Client: The target is a ubiquitin-like domain-containing protein from Agaricomycetidae: MSQDEEDVKPKLNLTINYEGQTITVKVRANTSFTKIFQAAEKKFGKEPGTFKFRAEDQRLRPEQTPAEVGLEDGDQIDAYLEQLGGAL

The starting antibody Fv is: VH: QVQLVQSGAEVKKPGASVKVSCKASGYLFELYVVNWMRQAPGQGLEWMGWIIVKGGATKYADKFQGRVTFTLDTSISTAYMELSRLRSDDTAVYYCARLLIVRNALAYWGQGTLVTVSS VL: DVVMTQSPLSLPVTLGQPASISCRSSQSLVNDYGSSILHWYLQKPGQSPQLLIYKASKRASGVPDRFSGSGSGTDFTLKISRVEAEDVGVYYCMQSLQEPYTFGQGTKLEIK

Predicted complex (target, then binder):
Amino acid sequence: MSQDEEDVKPKLNLTINYEGQTITVKVRANTSFTKIFQAAEKKFGKEPGTFKFRAEDQRLRPEQTPAEVGLEDGDQIDAYLEQLGGAL
Amino acid sequence: QVQLVQSGAEVKKPGASVKVSCKASGYLFELYVVNWMRQAPGQGLEWMGWIIVKGGATKYADKFQGRVTFTLDTSISTAYMELSRLRSDDTAVYYCARLLIVRNALAYWGQGTLVTVSS
Amino acid sequence: DVVMTQSPLSLPVTLGQPASISCRSSQSLVNDYGSSILHWYLQKPGQSPQLLIYKASKRASGVPDRFSGSGSGTDFTLKISRVEAEDVGVYYCMQSLQEPYTFGQGTKLEIK
């Protein structure tokens, strides 16, 4: 075969929003969120594992992919910090 | 382009079983959560259940529990619905549909498979 | 089970005029995040259902903006601002908040 199957999967432009600041990542639909989250944390100057991520009402887990959860081109992911309970 | 292509129409006798296939095609779009519905002639839509590809977990509507089985062949991106002990009131068009988890909605539907149960 | 009740069940409309379809659920369809997990489908003659509106008010990809959804909780409305010939078919509301997923009875829209 002249190409493997990954070469035929479409790339998606996903917008990652943190407190009104946005970045766009262009990824294949089967790219794990681990890589996507790491790119977002680096871009926003956060330590790895600092952000939580959600698309609409769905918490996104690192082992999932955009294709698995049904994200499409132009969809938005929201990044947020976990609120510390009670002390604040 | 996303397509769900279902197997062709079936004619069955009461007491038989039917197995309908639902294949994802096009951009190598994989099945992740597949729902099955049916629609009797001239009637509305009825949910039969779902199967989650990762892990193979199933949920069946109570009405079909014990008669329906959902299975997968992930190597060919195909889901199956098997309905046993068919009755004449099982005559319907059967649909598969892909649920998009983020939208919590059935966004992509197969073309439907007519199953006719008659003596 | 959540019962979904549509009205009207038959809706003759003059071409170019607005149309409105109501859907009421027997229980609230609001999830823990405040979204109403209510969807609208159109089944054109001889075709499978197609998603029009998800989560009460969000248009699916490729759906013309003359279609809009509103409502929350238990009362929902689908509106078509100007009916076109291609809008003929049966409209269903559907909830997927809890199993079993349930559909309304359908509203048949016809051009009179």

Consultant: Every structure and binding outcome discussed here is a computational prediction, not a measurement.

Client: Numbering each chain sequentially, the first candidate changes light Tyr33 to Phe and light Leu97 to Phe. The tyrosine rests against target Arg54 and Asp57; the leucine has no stable contact. What happens?

Consultant: Predicted binding is essentially unchanged, so the start remains the working design. Light Phe33 keeps only the Asp57 contact, and light Phe97 finds no partner. The tyrosine's hydroxyl seems dispensable.

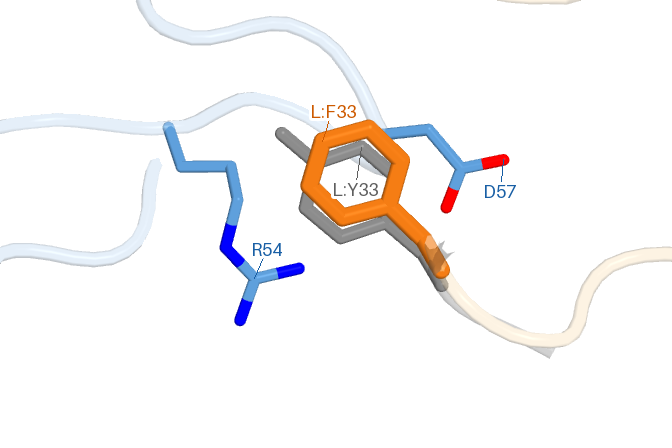
Light Tyr33 to Phe beside target Arg54 and Asp57, with the old side chain gray, the new one orange and target residues blue. These views use one predicted model apiece and draw its polar contacts as dashes; only those that persist from model to model count as bonds in the text.

Client: And heavy Val102 to Lys? This CDR-H3 valine nestles among target Ala55, Glu56, Val69 and Leu71, with a backbone hydrogen bond to Val69.

Consultant: That is a large predicted loss. No reliable binding arrangement emerges, probably because a long, charged side chain suits this partly nonpolar spot poorly.

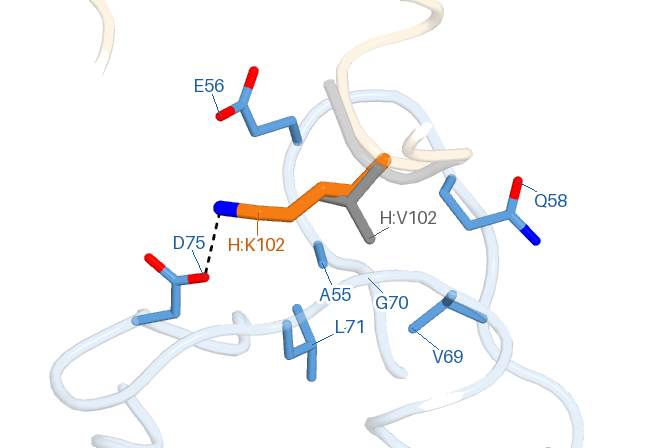
Heavy Val102 to Lys amid target residues including Ala55, Glu56, Val69 and Leu71.

Client: What about heavy Leu100 to Ser with light Tyr33 to Gln? The leucine lies against target Gly70, the tyrosine against Arg54 and Asp57.

Consultant: The calculation strongly disfavors the pair and cannot place the antibody with confidence. Both changes trade packing surface for smaller polar groups, so either could be responsible.

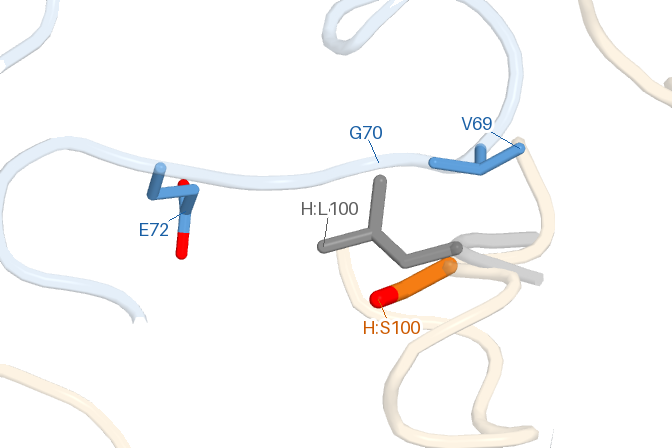
Heavy Leu100 to Ser, overlaid on the earlier pose near target Val69, Gly70 and Glu72.

Client: Next come heavy Arg98 to Ser and light Lys55 to Arg. Arg98 hydrogen-bonds to the backbone of target Ala67, while Lys55 forms salt bridges with target Glu56 and Asp57.

Consultant: Predicted binding is sharply reduced, leaving no trustworthy pose. Serine is probably too short for that hydrogen bond, though the bulkier light-chain arginine may also interfere.

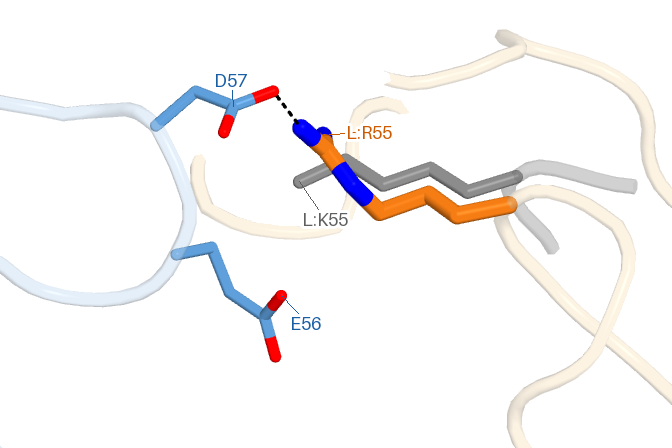
Light Lys55 to Arg beside target Glu56 and Asp57.

Client: How does heavy Glu30 to Tyr fare? That CDR-H1 glutamate makes no lasting contact.

Consultant: The calculation is about neutral, and the change is not kept. The tyrosine does not engage the target either.

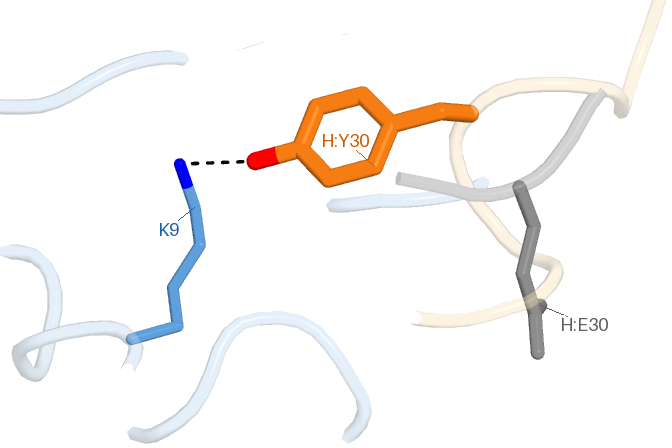
Heavy Glu30 to Tyr near target Lys9.

Client: Consider heavy Leu28 to Ile with heavy Arg103 to Lys. The leucine grazes target Lys9; the arginine pairs with target Glu72 and Asp75 and hydrogen-bonds to Gly70's backbone.

Consultant: Together they bring a large predicted loss, with no dependable pose. Lysine keeps the charge but offers fewer hydrogen bonds, and isoleucine branches nearer the backbone. This candidate cannot separate those effects.

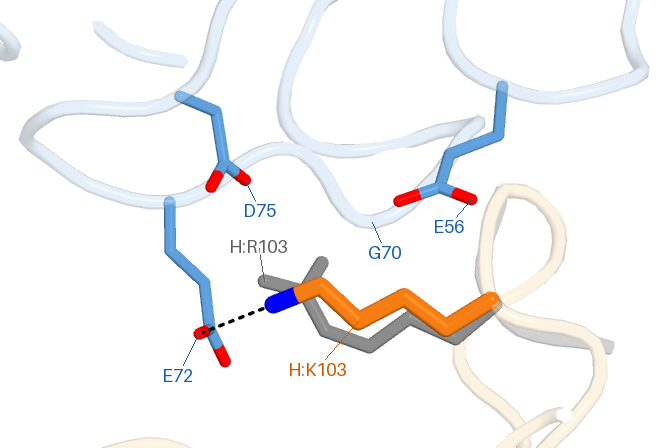
Heavy Arg103 to Lys with target Glu56, Gly70, Glu72 and Asp75.

Client: What of heavy Leu100 to Gln alone, at the contact with target Gly70?

Consultant: It is strongly disfavored, and the antibody's placement becomes uncertain. Like the serine candidate, it suggests that covering this glycine takes a nonpolar side chain.

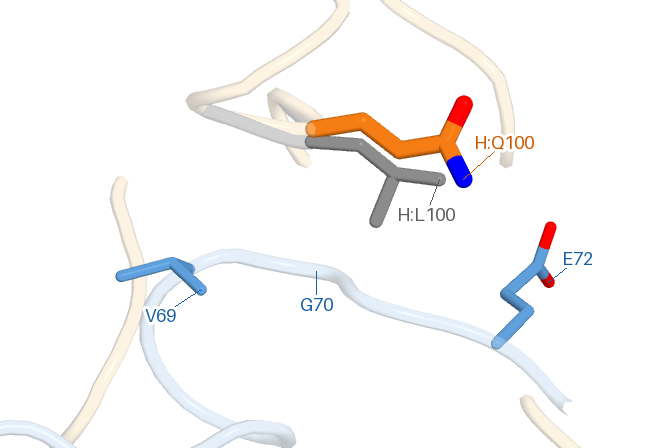
Heavy Leu100 to Gln, superimposed on the earlier pose by target Val69, Gly70 and Glu72.

Client: And heavy Tyr108 to His? This CDR-H3 tyrosine hydrogen-bonds to target Glu72.

Consultant: Predicted binding is greatly reduced, and no convincing complex forms. Histidine can donate a hydrogen bond but may lack the reach.

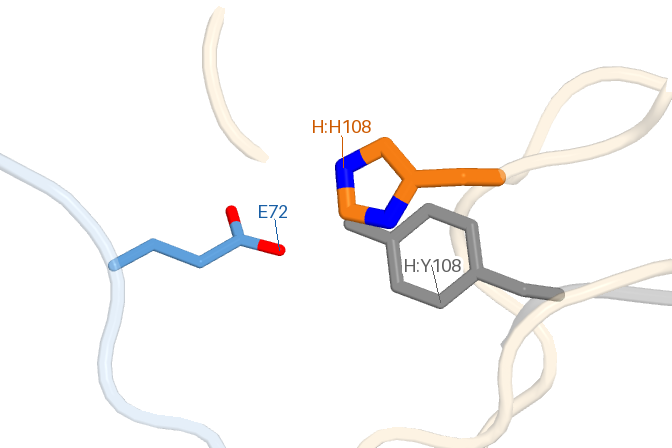
Heavy Tyr108 to His beside target Glu72.

Client: Another candidate combines heavy Arg98 to Met with light Ile37 to Val. The arginine bonds to target Ala67's backbone; the isoleucine just brushes target Asp57.

Consultant: The predicted loss is large, with the pose unresolved. Methionine cannot donate arginine's hydrogen bond. Both candidates replacing heavy Arg98 suggest it matters, although each carries a second change.

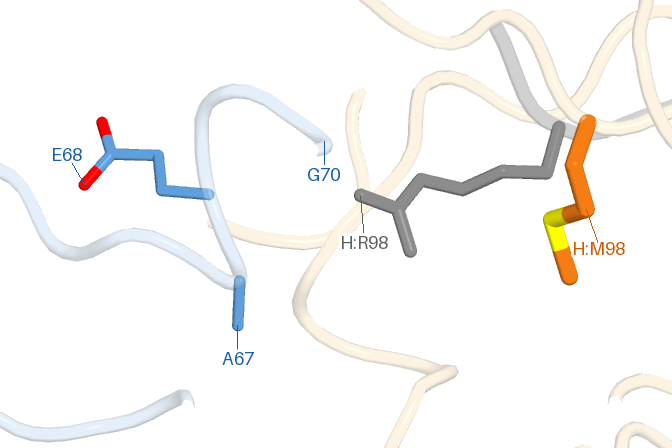
Heavy Arg98 to Met near target Ala67, Glu68 and Gly70.

Client: Suppose heavy Phe29 to Ser accompanies heavy Arg103 to Lys? The phenylalanine has no regular partner, while the arginine holds target Gly70, Glu72 and Asp75.

Consultant: That gives a predicted gain, and both changes enter the working design. Heavy Lys103 keeps the salt bridges without the Gly70 bond, heavy Ser29 grazes target Lys9, and heavy Val102 adds contact with target Gln58. Lysine is therefore acceptable in this setting, so the earlier loss may reflect heavy Ile28 or that particular combination. Neither change earns the credit alone.

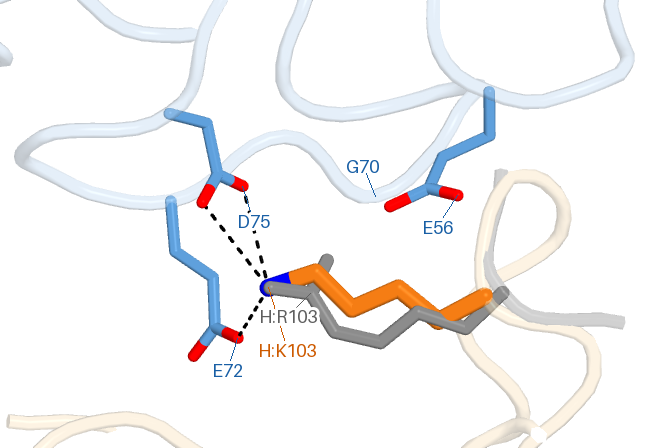
Heavy Arg103 to Lys among target Glu56, Gly70, Glu72 and Asp75.

Client: Now take heavy Gly26 to Lys and heavy Val102 to Ile. The glycine has no consistent contact; the valine meets target Glu56, Gln58, Val69 and Leu71.

Consultant: The pair is disfavored by the calculation. Isoleucine keeps those contacts and adds target Gly70, while lysine finds nothing. Crowding or lost glycine flexibility could contribute, but the contacts do not settle it.

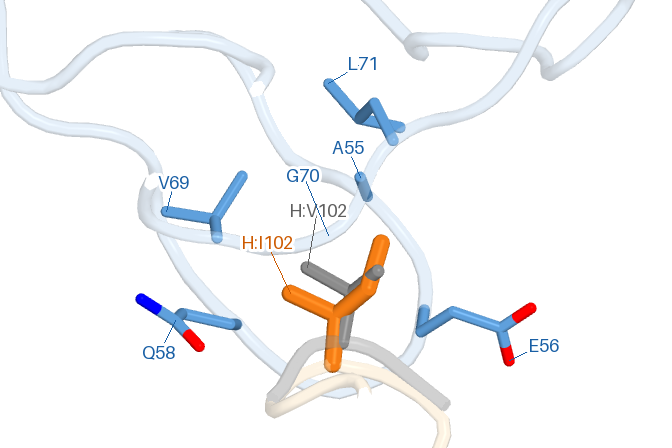
Heavy Val102 to Ile amid target residues including Glu56, Gln58, Val69, Gly70 and Leu71.

Client: What about heavy Ile52 to Val in CDR-H2, plus light Tyr101 to Leu in CDR-L3? Neither original residue reliably touches the target.

Consultant: Predicted binding is reduced. The replacements make no stable contact either, so the interface offers no explanation.

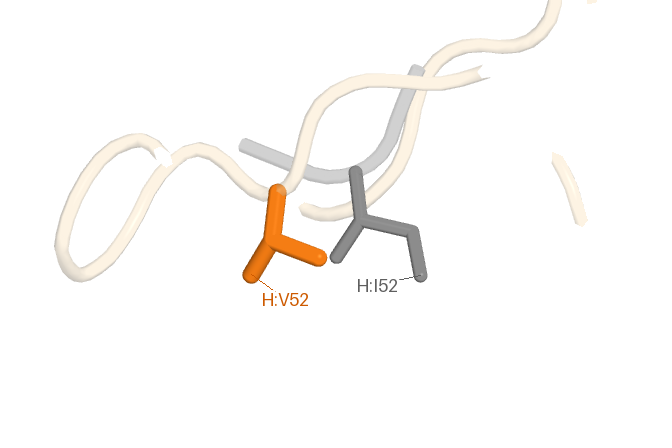
Heavy Ile52 to Val, with no target residue close enough to draw.

Client: And heavy Val102 to Ile with light Tyr33 to His? The valine occupies its site around target Val69, and the tyrosine now leans on target Asp57.

Consultant: This is a predicted loss. Isoleucine again adds target Gly70, but histidine scarcely reaches Asp57, and light Ser35 loses its hydrogen bond to that aspartate. A looser fit there may matter, as may the isoleucine, now present in two disfavored candidates.

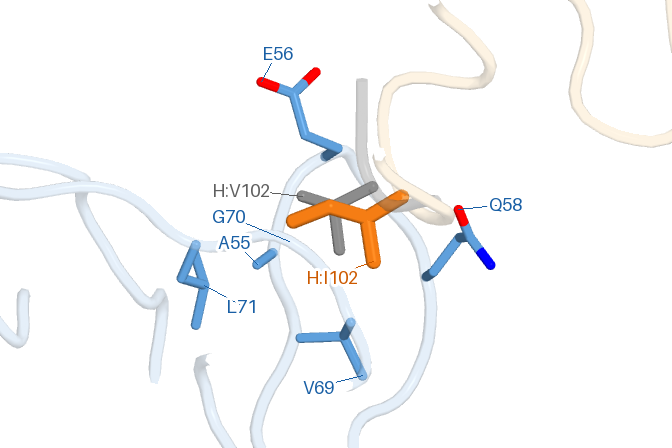
Heavy Val102 to Ile with target Val69 and neighbors including Gln58, Gly70 and Leu71.

Client: How about heavy Val33 to Asn with light Tyr33 to Phe? The valine lacks a steady partner; the tyrosine contacts target Asp57.

Consultant: The calculation favors this pair, and both join the working design. Phenylalanine still meets Asp57, asparagine makes no lasting contact, and heavy Val102 loses touch with target Glu56. These contacts do not explain the gain, and neither change is isolated.

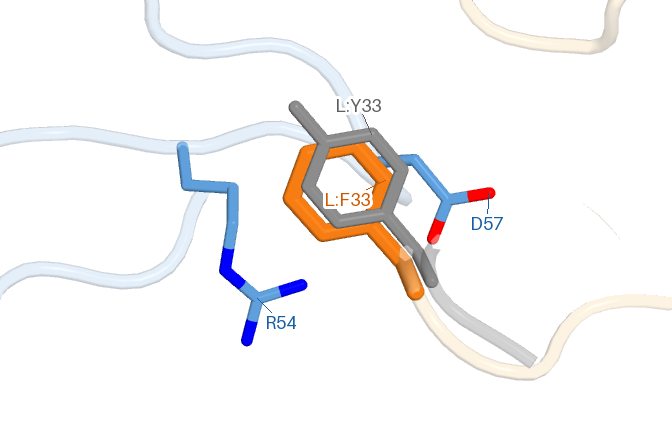
Light Tyr33 to Phe near target Arg54 and Asp57.

Client: What does heavy Val53 to Arg do? This CDR-H2 valine has no persistent target contact.

Consultant: Predicted binding is improved, and the change is kept. The arginine has no steady contact itself, but CDR-H1 engages differently. Heavy Tyr27 gains contact with target Ala67 and a hydrogen bond to target Leu71's backbone, heavy Ser29 bonds to target Lys9, and heavy Leu28 leaves Ala67. The benefit looks indirect, perhaps through repositioning that loop.

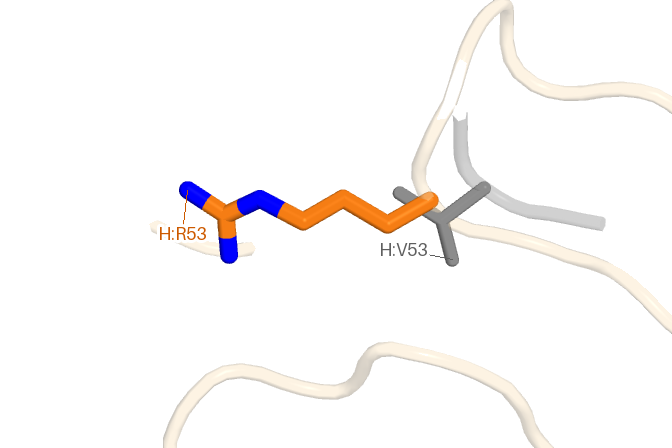
Heavy Val53 to Arg, with no target residue within drawing range.

Client: Then consider heavy Gly26 to Arg with light Phe33 to Tyr. The glycine skims target Lys9 and Pro10; the phenylalanine rests on target Asp57.

Consultant: A predicted loss follows. The pose shifts, arginine grazes target Glu5, and light Tyr33 retains Asp57. Heavy Tyr27 loses its packing with target Ala29 and Ala67 and its bond to Leu71, which suggests that replacing the adjacent glycine disturbs the loop.

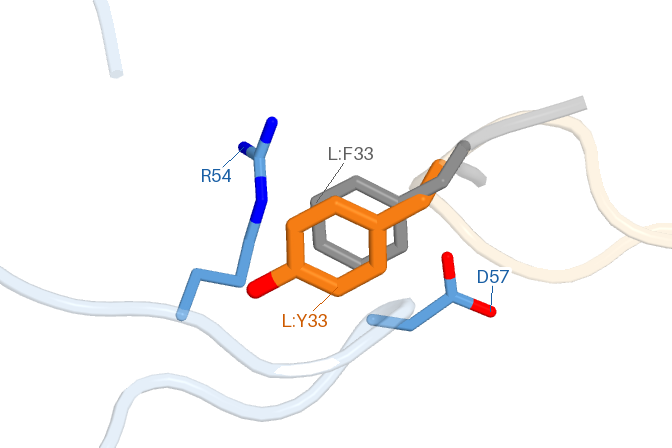
Light Phe33 to Tyr beside target Arg54 and Asp57.

Client: And heavy Gly26 to Ala alone, from the same spot by target Lys9 and Pro10?

Consultant: It is disfavored by the calculation. Alanine brushes target Val8, and heavy Tyr27 picks up target Lys9 but loses the same interactions as before. Since one methyl group suffices, the loop probably depends on glycine's small size or backbone freedom.

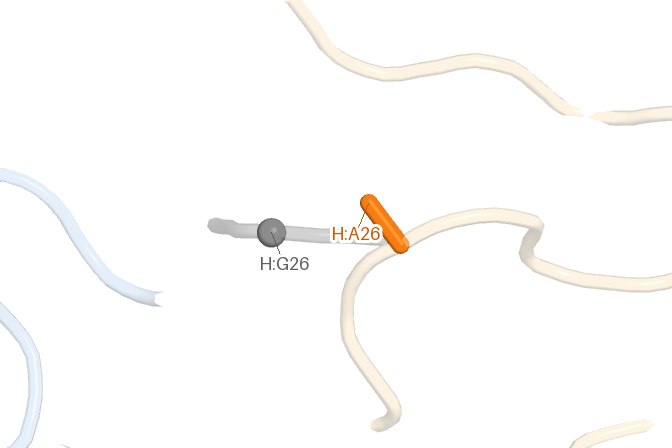
Heavy Gly26 to Ala, with no target residue near enough to show.

Client: Which design comes out best overall?

Consultant: The one carrying heavy Phe29 to Ser, Val33 to Asn, Val53 to Arg and Arg103 to Lys, plus light Tyr33 to Phe. It shows a large predicted gain over the start and a confidently modelled interface: VH: QVQLVQSGAEVKKPGASVKVSCKASGYLSELYNVNWMRQAPGQGLEWMGWIIRKGGATKYADKFQGRVTFTLDTSISTAYMELSRLRSDDTAVYYCARLLIVKNALAYWGQGTLVTVSS VL: DVVMTQSPLSLPVTLGQPASISCRSSQSLVNDFGSSILHWYLQKPGQSPQLLIYKASKRASGVPDRFSGSGSGTDFTLKISRVEAEDVGVYYCMQSLQEPYTFGQGTKLEIK

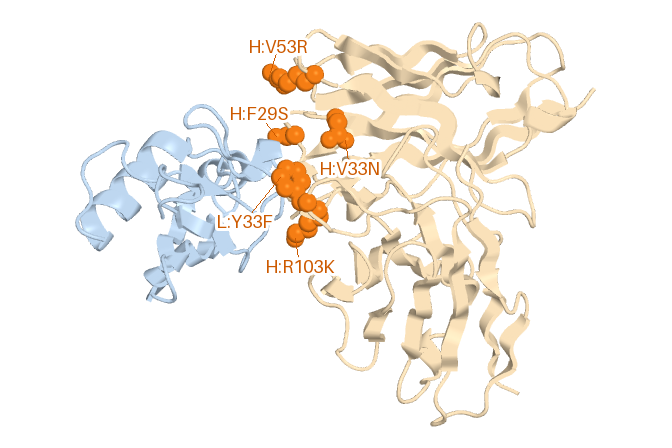
The whole final complex, with the target pale blue, the binder pale orange and side chains that differ from the start as orange spheres.

Client: So what does this target want from a binder?

Consultant: The predictions favor nonpolar CDR-H3 residues over target Val69 and Gly70: heavy Leu100, Ile101 and a compact Val102, the latter two bonding backbone to backbone with Val69. Around them, they favor long hydrogen-bond donors, with heavy Arg98 reaching the backbone of target Ala67 and Glu68, and heavy Tyr108 reaching target Glu72. Heavy Tyr27 and Tyr32 add aromatic packing around target Ala67, and heavy Ser29 bonds to target Lys9.

Positive charges meet the acidic patches: heavy Lys103 at target Glu72 and Asp75, and light Lys55 and Lys58 at the patch formed by target Glu56 and Asp57. There, light Asn31, Ser35 and Tyr54 supply hydrogen bonds and light Phe33 a ring. The predictions also favor heavy Arg53, despite its lack of direct contact.

On the heavy chain, they argue against polar replacements for Leu100, lysine at 102, histidine at 108 and replacing Gly26. On evidence from paired changes only, they also discourage isoleucine at 102 and giving up Arg98.